The target is the Ig-like domain of endoglucanase C from Cellulomonas fimi.

Target sequence: AAPVVTQHPADVRARVGTRAVFRAAADGYPTPCVVWQVRWGGGSWRPIPWATSTTLSVPVTVLAAGTEYRAVFTNAVGTAATEPAELAVQ

Starting binder: SKLIEDRSAVLQAPDGLLMIALFVRRYEDGRVEASAIAGLRATPETEEEKIKKLAKASEKFLELLKKMSFEEALEAFAKDLSDAFGTKVTYTQ

A model of the two together, with the target as the first chain:
């Protein structure tokens, strides 16, 4: 069965110098793999090549301001993306 | 204001120690926006220090972008990160 999102990431507020954590999950068979995507300023979604776990842990810097994240789950049958979550840098 | 530059780069250190996807926009009115997402290989004893080093270098990068070209600022960023992390950080555009 094609992937179905079961957990969407929540918005995170975090201070510079800490980590922001986003979690996502999906059901599907074969078990879906995941890649996270980022966008900012209303731009296009771009994959984060190293972010291939259902947990995304982001070091927070001034450059993380205004970023949004989503997880994209894929298996041989299909693909599904989560709702976006925003990182608010304090 | 009109977008006049939209650039990106990936910076990385050996063995996945540090990876950064970096995006920069310049606008006709002089505004500069920069965004990056970083990955750091977890080592519990040094993680907080690594995040602080990355954050400090990132603040300097943003300031340098206001004063110089993307290429010049990117080169300085890679050098600062190399110094901070004790390994060569390289980049591709």
């Amino acid at each position: 069965a094609a992937p179905v999102v079961t957990q969407h990431p929540a918005d995170v507020r975090a201070r510079v110098g800490t980590r922001a954590v986003f979690r996502a999950a999906a059901d599907g068979y074969p078990t879906p793999c995941v890649v996270w995507q980022v966008r900012w300023g209303g731009g296009s979604w771009r994959p984060i090549p190293w972010a291939t776990s259902t947990t995304l842990s982001v070091p927070v810097t001034v450059l993380a301001a205004g970023t949004e994240y989503r997880a994209v789950f894929t298996n041989a049958v299909g693909t599904a993306a989560t709702e976006p979550a925003e990182l608010a840098v304090q | 204001s009109k977008l006049i530059e939209d650039r990106s780069a990936v910076l990385q250190a050996p063995d996945g120690l540090l990876m950064i996807a970096l995006f920069v926009r310049r606008y006709e009115d002089g505004r500069v926006e920069a965004s990056a997402i970083a990955g750091l290989r977890a080592t519990p004893e040094t993680e907080e220090e690594k995040i602080k080093k990355l954050a400090k270098a990132s603040e300097k990068f943003l300031e340098l972008l206001k004063k110089m070209s993307f290429e010049e600022a990117l080169e300085a960023f890679a050098k600062d990160l190399s110094d901070a992390f004790g390994t060569k950080v390289t980049y591709t555009q």

All structures and effects on binding here are model predictions, not laboratory measurements.

The first step is F23W/A36K. Binder F23, on strand 2, lies against target W40 and R46, while binder A36, on strand 3, touches target L63 and shares a backbone hydrogen bond with it. Predicted binding is sharply reduced. Both positions keep their partners, with W23 adding target V38 and K36 hydrogen-bonding to target T61. The added bulk may fit poorly despite the extra contacts.

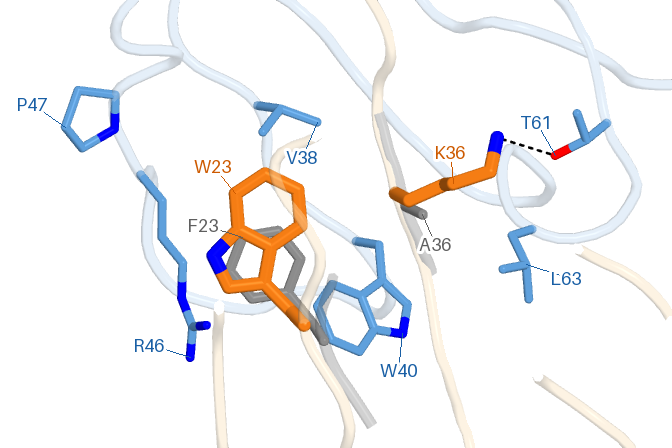
A36K and F23W near target W40, R46, T61 and L63, with old side chains gray, new ones orange and target residues blue. The close-ups each come from a single predicted structure, whose polar contacts are dashed; a bond that most other predictions lack is treated as absent in the text.

Next comes S35F/I37Q. Binder S35 touches target W40 and hydrogen-bonds to the target's L63 backbone; binder I37 sits among target I48, W50, V58 and Y69. Predicted binding is essentially unchanged, so the starting binder remains the working design. The phenylalanine covers target V38, W40 and T67, and the glutamine hydrogen-bonds to Y69 but leaves V58. Gains and losses may cancel.

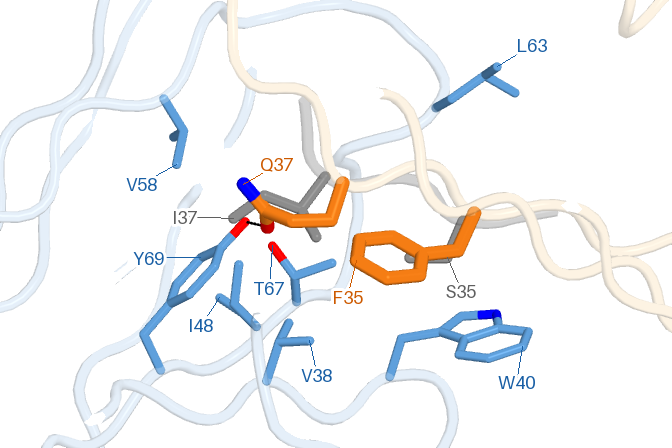
I37Q and S35F with target V38, W40, I48, T67 and Y69.

F23P/L40I replaces the binder's ring beside target W40 and R46 and its leucine on target P59. The pair is predicted to diminish binding. The isoleucine keeps P59, but the proline reaches only W40, and binder A36 loses its backbone bond to target L63. Proline lacks an amide hydrogen and may distort the binder's sheet.

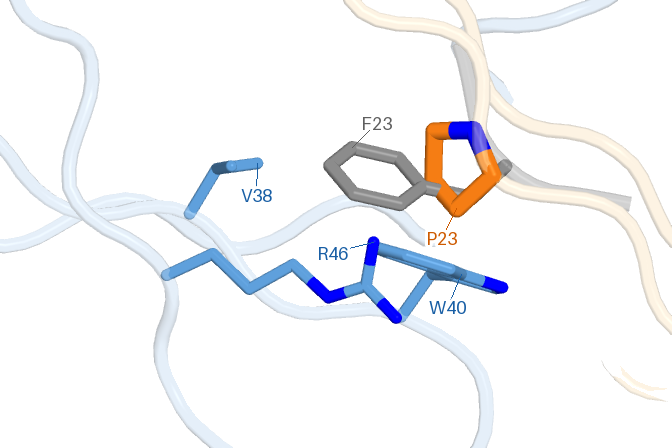
F23P beside target V38, W40 and R46.

M19E/F23P combines that proline with a swap at binder M19, which rests on target W50. Predicted binding is greatly reduced. The glutamate still meets W50, but binder I37 no longer does, and the proline again misses target R46. A negative charge against an aromatic ring could add to the strain of a proline in the strand.

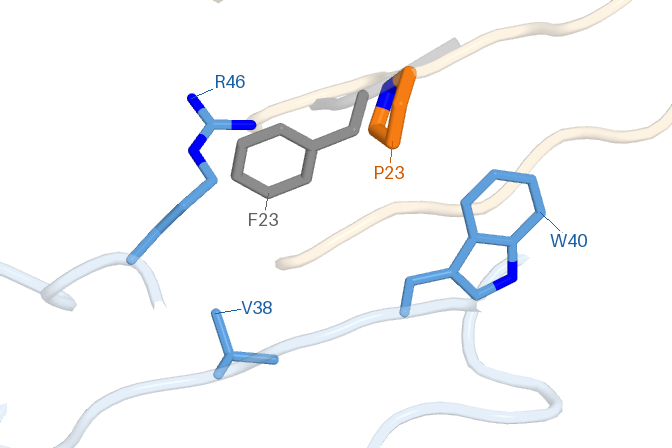
F23P with target V38, W40 and R46.

In S35A/L40I, the binder gives up the serine that contacts target W40 and L63, along with the leucine on target P59. Predicted binding is improved, and this becomes the working design. The alanine keeps W40 without the hydrogen bond to L63; the isoleucine keeps P59, and its backbone hydrogen-bonds to target R19. A beta-branched residue may suit strand 3, though this step cannot separate the two swaps.

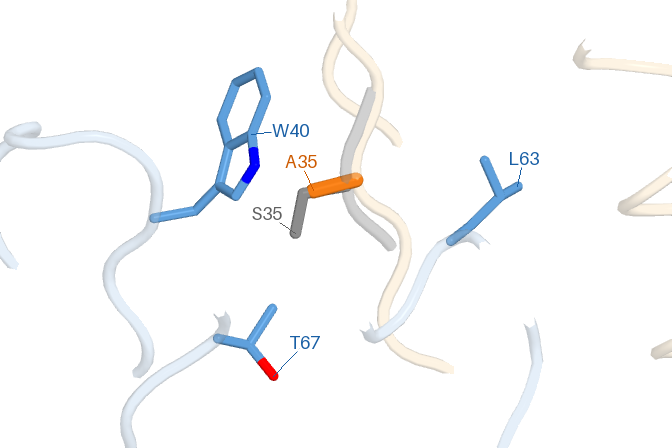
S35A near target W40, L63 and T67.

F23G/M68G removes two binder side chains: the ring against target W40 and R46, and a loop methionine with no lasting target contact. The change is predicted to boost binding, and both glycines are carried forward. Binder G23 only grazes the ring's former partners, while binder I37 regains target W50 and binder F61 meets target L63. Less bulk perhaps lets neighboring residues settle, but either swap could be responsible.

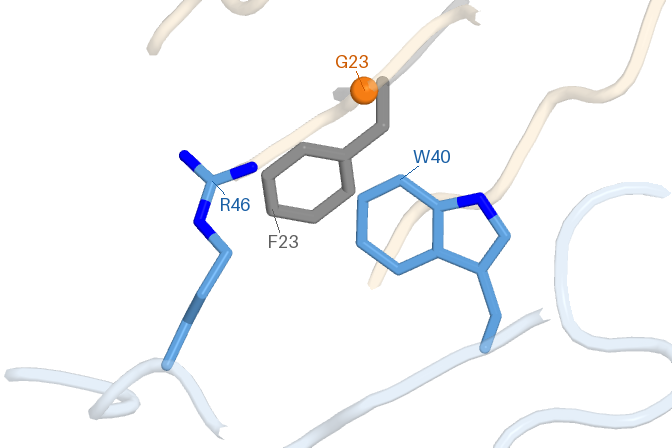
F23G beside target W40 and R46.

The single swap I37L reshapes the binder side chain lying among target I48, W50, V58 and Y69. Predicted binding is reduced. Leucine touches the same residues, so the contacts offer no explanation; isoleucine's greater preference for strands is one possibility.

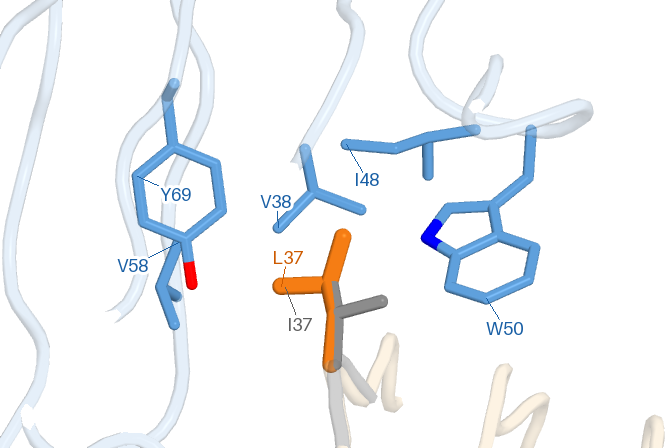
I37L among target V38, I48, W50, V58 and Y69.

I37A/L62F shortens the same isoleucine and enlarges binder L62, a helix residue touching target V62. This pair is predicted to diminish binding. The alanine retains only target I48, and the phenylalanine moves to target L63. Leaving the target's hydrophobic patch largely uncovered is a likely cost.

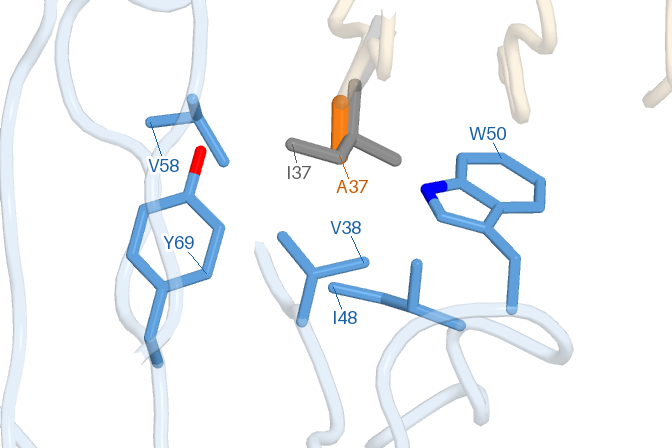
I37A among target V38, I48, W50, V58 and Y69.

With M19R/K67N, the swaps fall on the binder's methionine at target W50 and a helix lysine with no regular target partner. Predicted binding stays about level, and neither is kept. The arginine lies against W50, although binder I37 loses that contact. Its long, positively charged side chain may replace methionine adequately beside an aromatic ring.

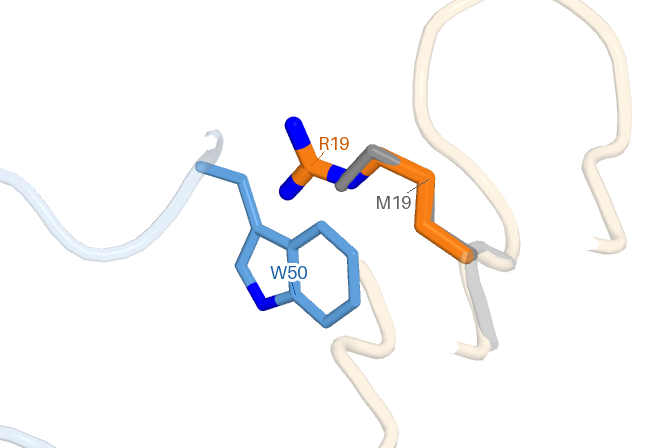
M19R beside target W50.

A38V enlarges a binder alanine that only brushes target W50, S57 and P59. Predicted binding falls steeply. The valine presses on P59, while binder A21, I51 and A55 lose target W50, T18 and T61, respectively. The larger side chain seems to wedge the surfaces apart.

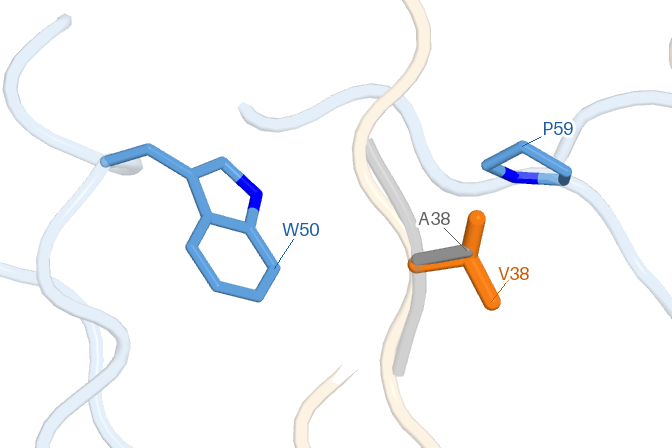
A38V with target W50 and P59.

Farther along the strand, G39M/I40E changes binder G39, which skims target W50, and binder I40, which rests on target P59. Predicted binding is strongly reduced. The methionine reaches W50 and the glutamate trades P59 for a salt bridge with target R19, but binder I37 and A55 lose target W50 and T61. The new interactions apparently cannot repay the disturbed packing.

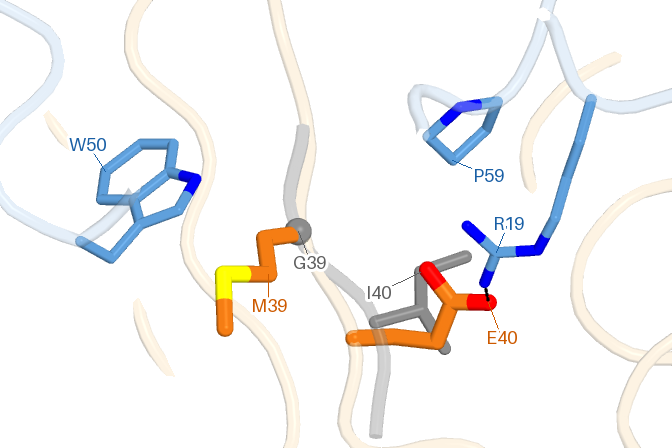
I40E and G39M near target R19, W50 and P59.

A35S restores the original serine where the binder's alanine touches target W40. Predicted binding is practically unchanged, and the alanine stays. The serine contacts W40 without recovering its hydrogen bond to target L63. This hints that L40I mattered more in the earlier pair, although the working design has changed since then.

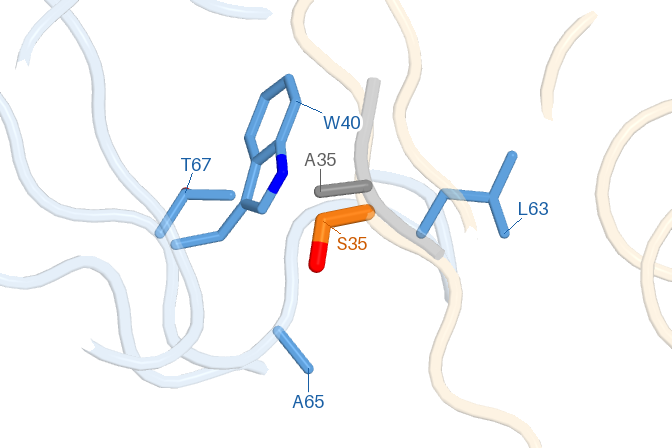
A35S near target W40, L63, A65 and T67.

A38L/L62A alters the binder alanine close to target P59 and the leucine on target V62. The result is a large drop in predicted binding. Binder L38 meets P59, binder A62 scarcely reaches the target, and the helix loses target T18 and T61. Those same helix contacts vanished with A38V, again suggesting crowding at position 38.

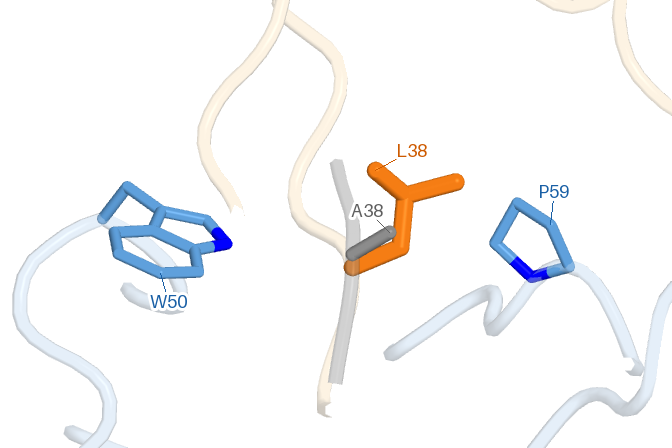
A38L with target W50 and P59.

A36D/L62I changes the binder alanine paired with target L63, plus the leucine touching target V62. It is predicted to diminish binding severely. The aspartate keeps the backbone bond but stops packing against L63, which the isoleucine now touches. The whole binder shifts, and its M19 and A21 leave target W50. A charge is probably unwelcome beside the target's leucine.

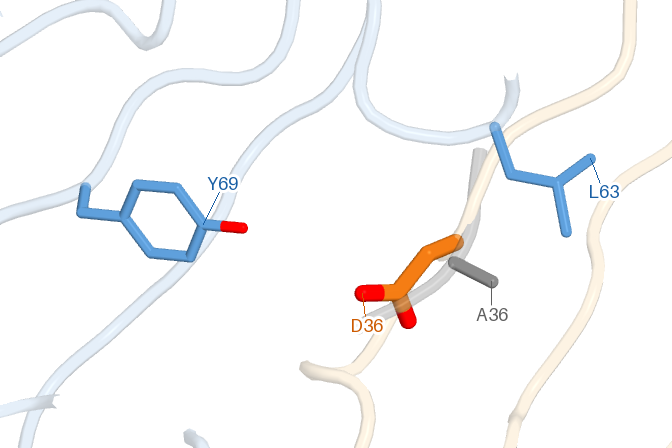
A36D near target L63 and Y69.

In the binder's helix, I51M replaces a residue spanning target G17, T18, R19 and P59. Predicted binding hardly moves, and the isoleucine is retained. Methionine holds all of these but G17, while binder I40 and A55 lose target P59 and T61. The site appears to tolerate another hydrophobic side chain of similar size.

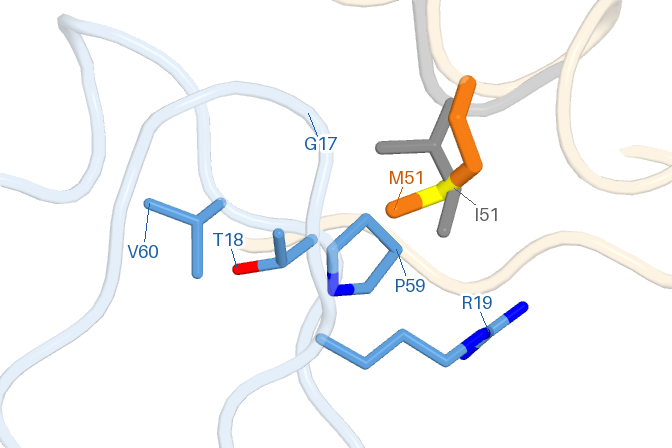
I51M against target G17, T18, R19 and P59.

I40D/E47Y swaps the binder's isoleucine on target P59 and its glutamate salt-bridged to target R19. Predicted binding is reduced. The aspartate takes over the salt bridge but leaves P59, and the tyrosine simply lies against R19. As with I40E, an acid seems a poor exchange for hydrophobic contact, though neither was tried alone.

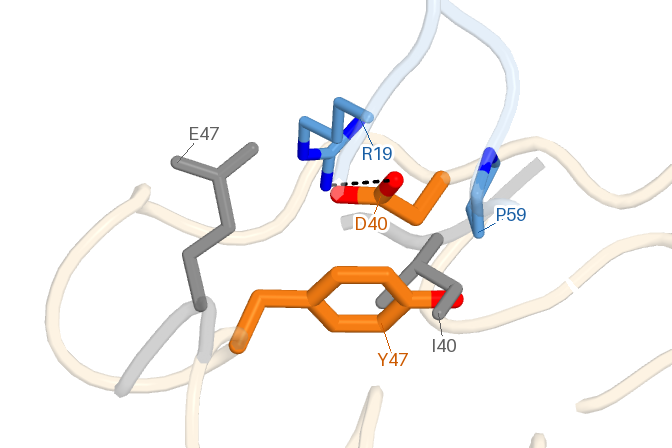
I40D and E47Y with target R19 and P59.

A21L lengthens a binder residue on strand 2 that touches target W50. Predicted binding is improved, and the swap joins the working design. The leucine contacts target R46 instead, while binder I37 gains target V38 and leaves I48, W50 and V58. Leucine may supply packing along the arginine that disappeared with binder F23.

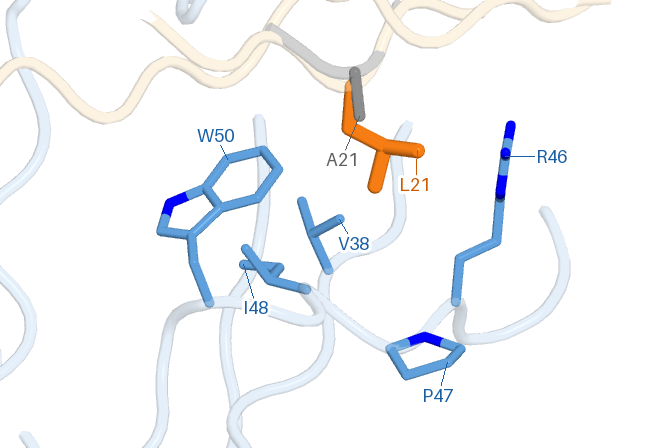
A21L near target V38, R46, I48 and W50.

L17N/G23P changes a binder loop leucine with no persistent target contact and the glycine just within reach of target W40 and R46. Predicted binding is reduced, so both swaps are dropped. The asparagine finds no steady partner, the proline touches W40, and binder S8 and R25 gain hydrogen bonds to target R46 and G41. These gains do not explain the result, but proline may again disturb the strand.

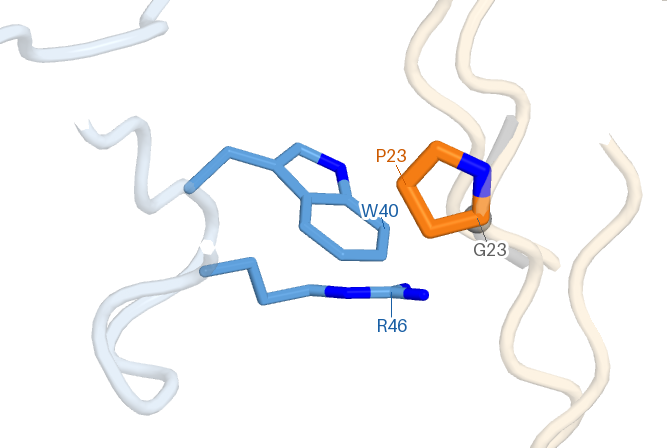
G23P beside target W40 and R46.

The best design overall carries A21L/F23G/S35A/L40I/M68G. Its predicted binding is greatly improved over the start, and its interface is modelled with confidence.

Final binder: SKLIEDRSAVLQAPDGLLMILLGVRRYEDGRVEAAAIAGIRATPETEEEKIKKLAKASEKFLELLKKGSFEEALEAFAKDLSDAFGTKVTYTQ

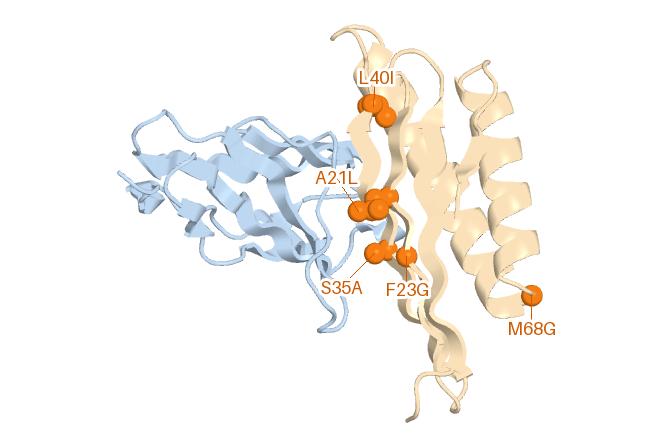
The final complex, with the target pale blue, the binder pale orange and side chains that differ from the start as orange spheres.

The predictions favor a close, largely hydrophobic fit along binder strand 3: alanine at 36 pairing with target L63, isoleucine at 37 against target V38 and Y69, alanine at 38, and isoleucine at 40 on target P59. Binder position 35 accepts alanine or serine beside target W40. On strand 2, they favor leucine at 21 against target R46, methionine or possibly arginine at 19 against target W50, and glycine at 23, which was introduced only together with M68G.

Binder R25 supports this core with a hydrogen bond to the backbone of target W40. The helix adds a salt bridge from binder E47 to target R19, isoleucine or methionine at 51, and packing from positions 54 to 62 along target P59 to L63.

The predictions argue against enlarging binder position 38 or putting leucine at 37. On the evidence of paired swaps, they also disfavor proline at 23, alanine at 37, charge at 36 and acids at 40. An extra hydrogen bond or salt bridge is not expected to help if it costs the surrounding fit.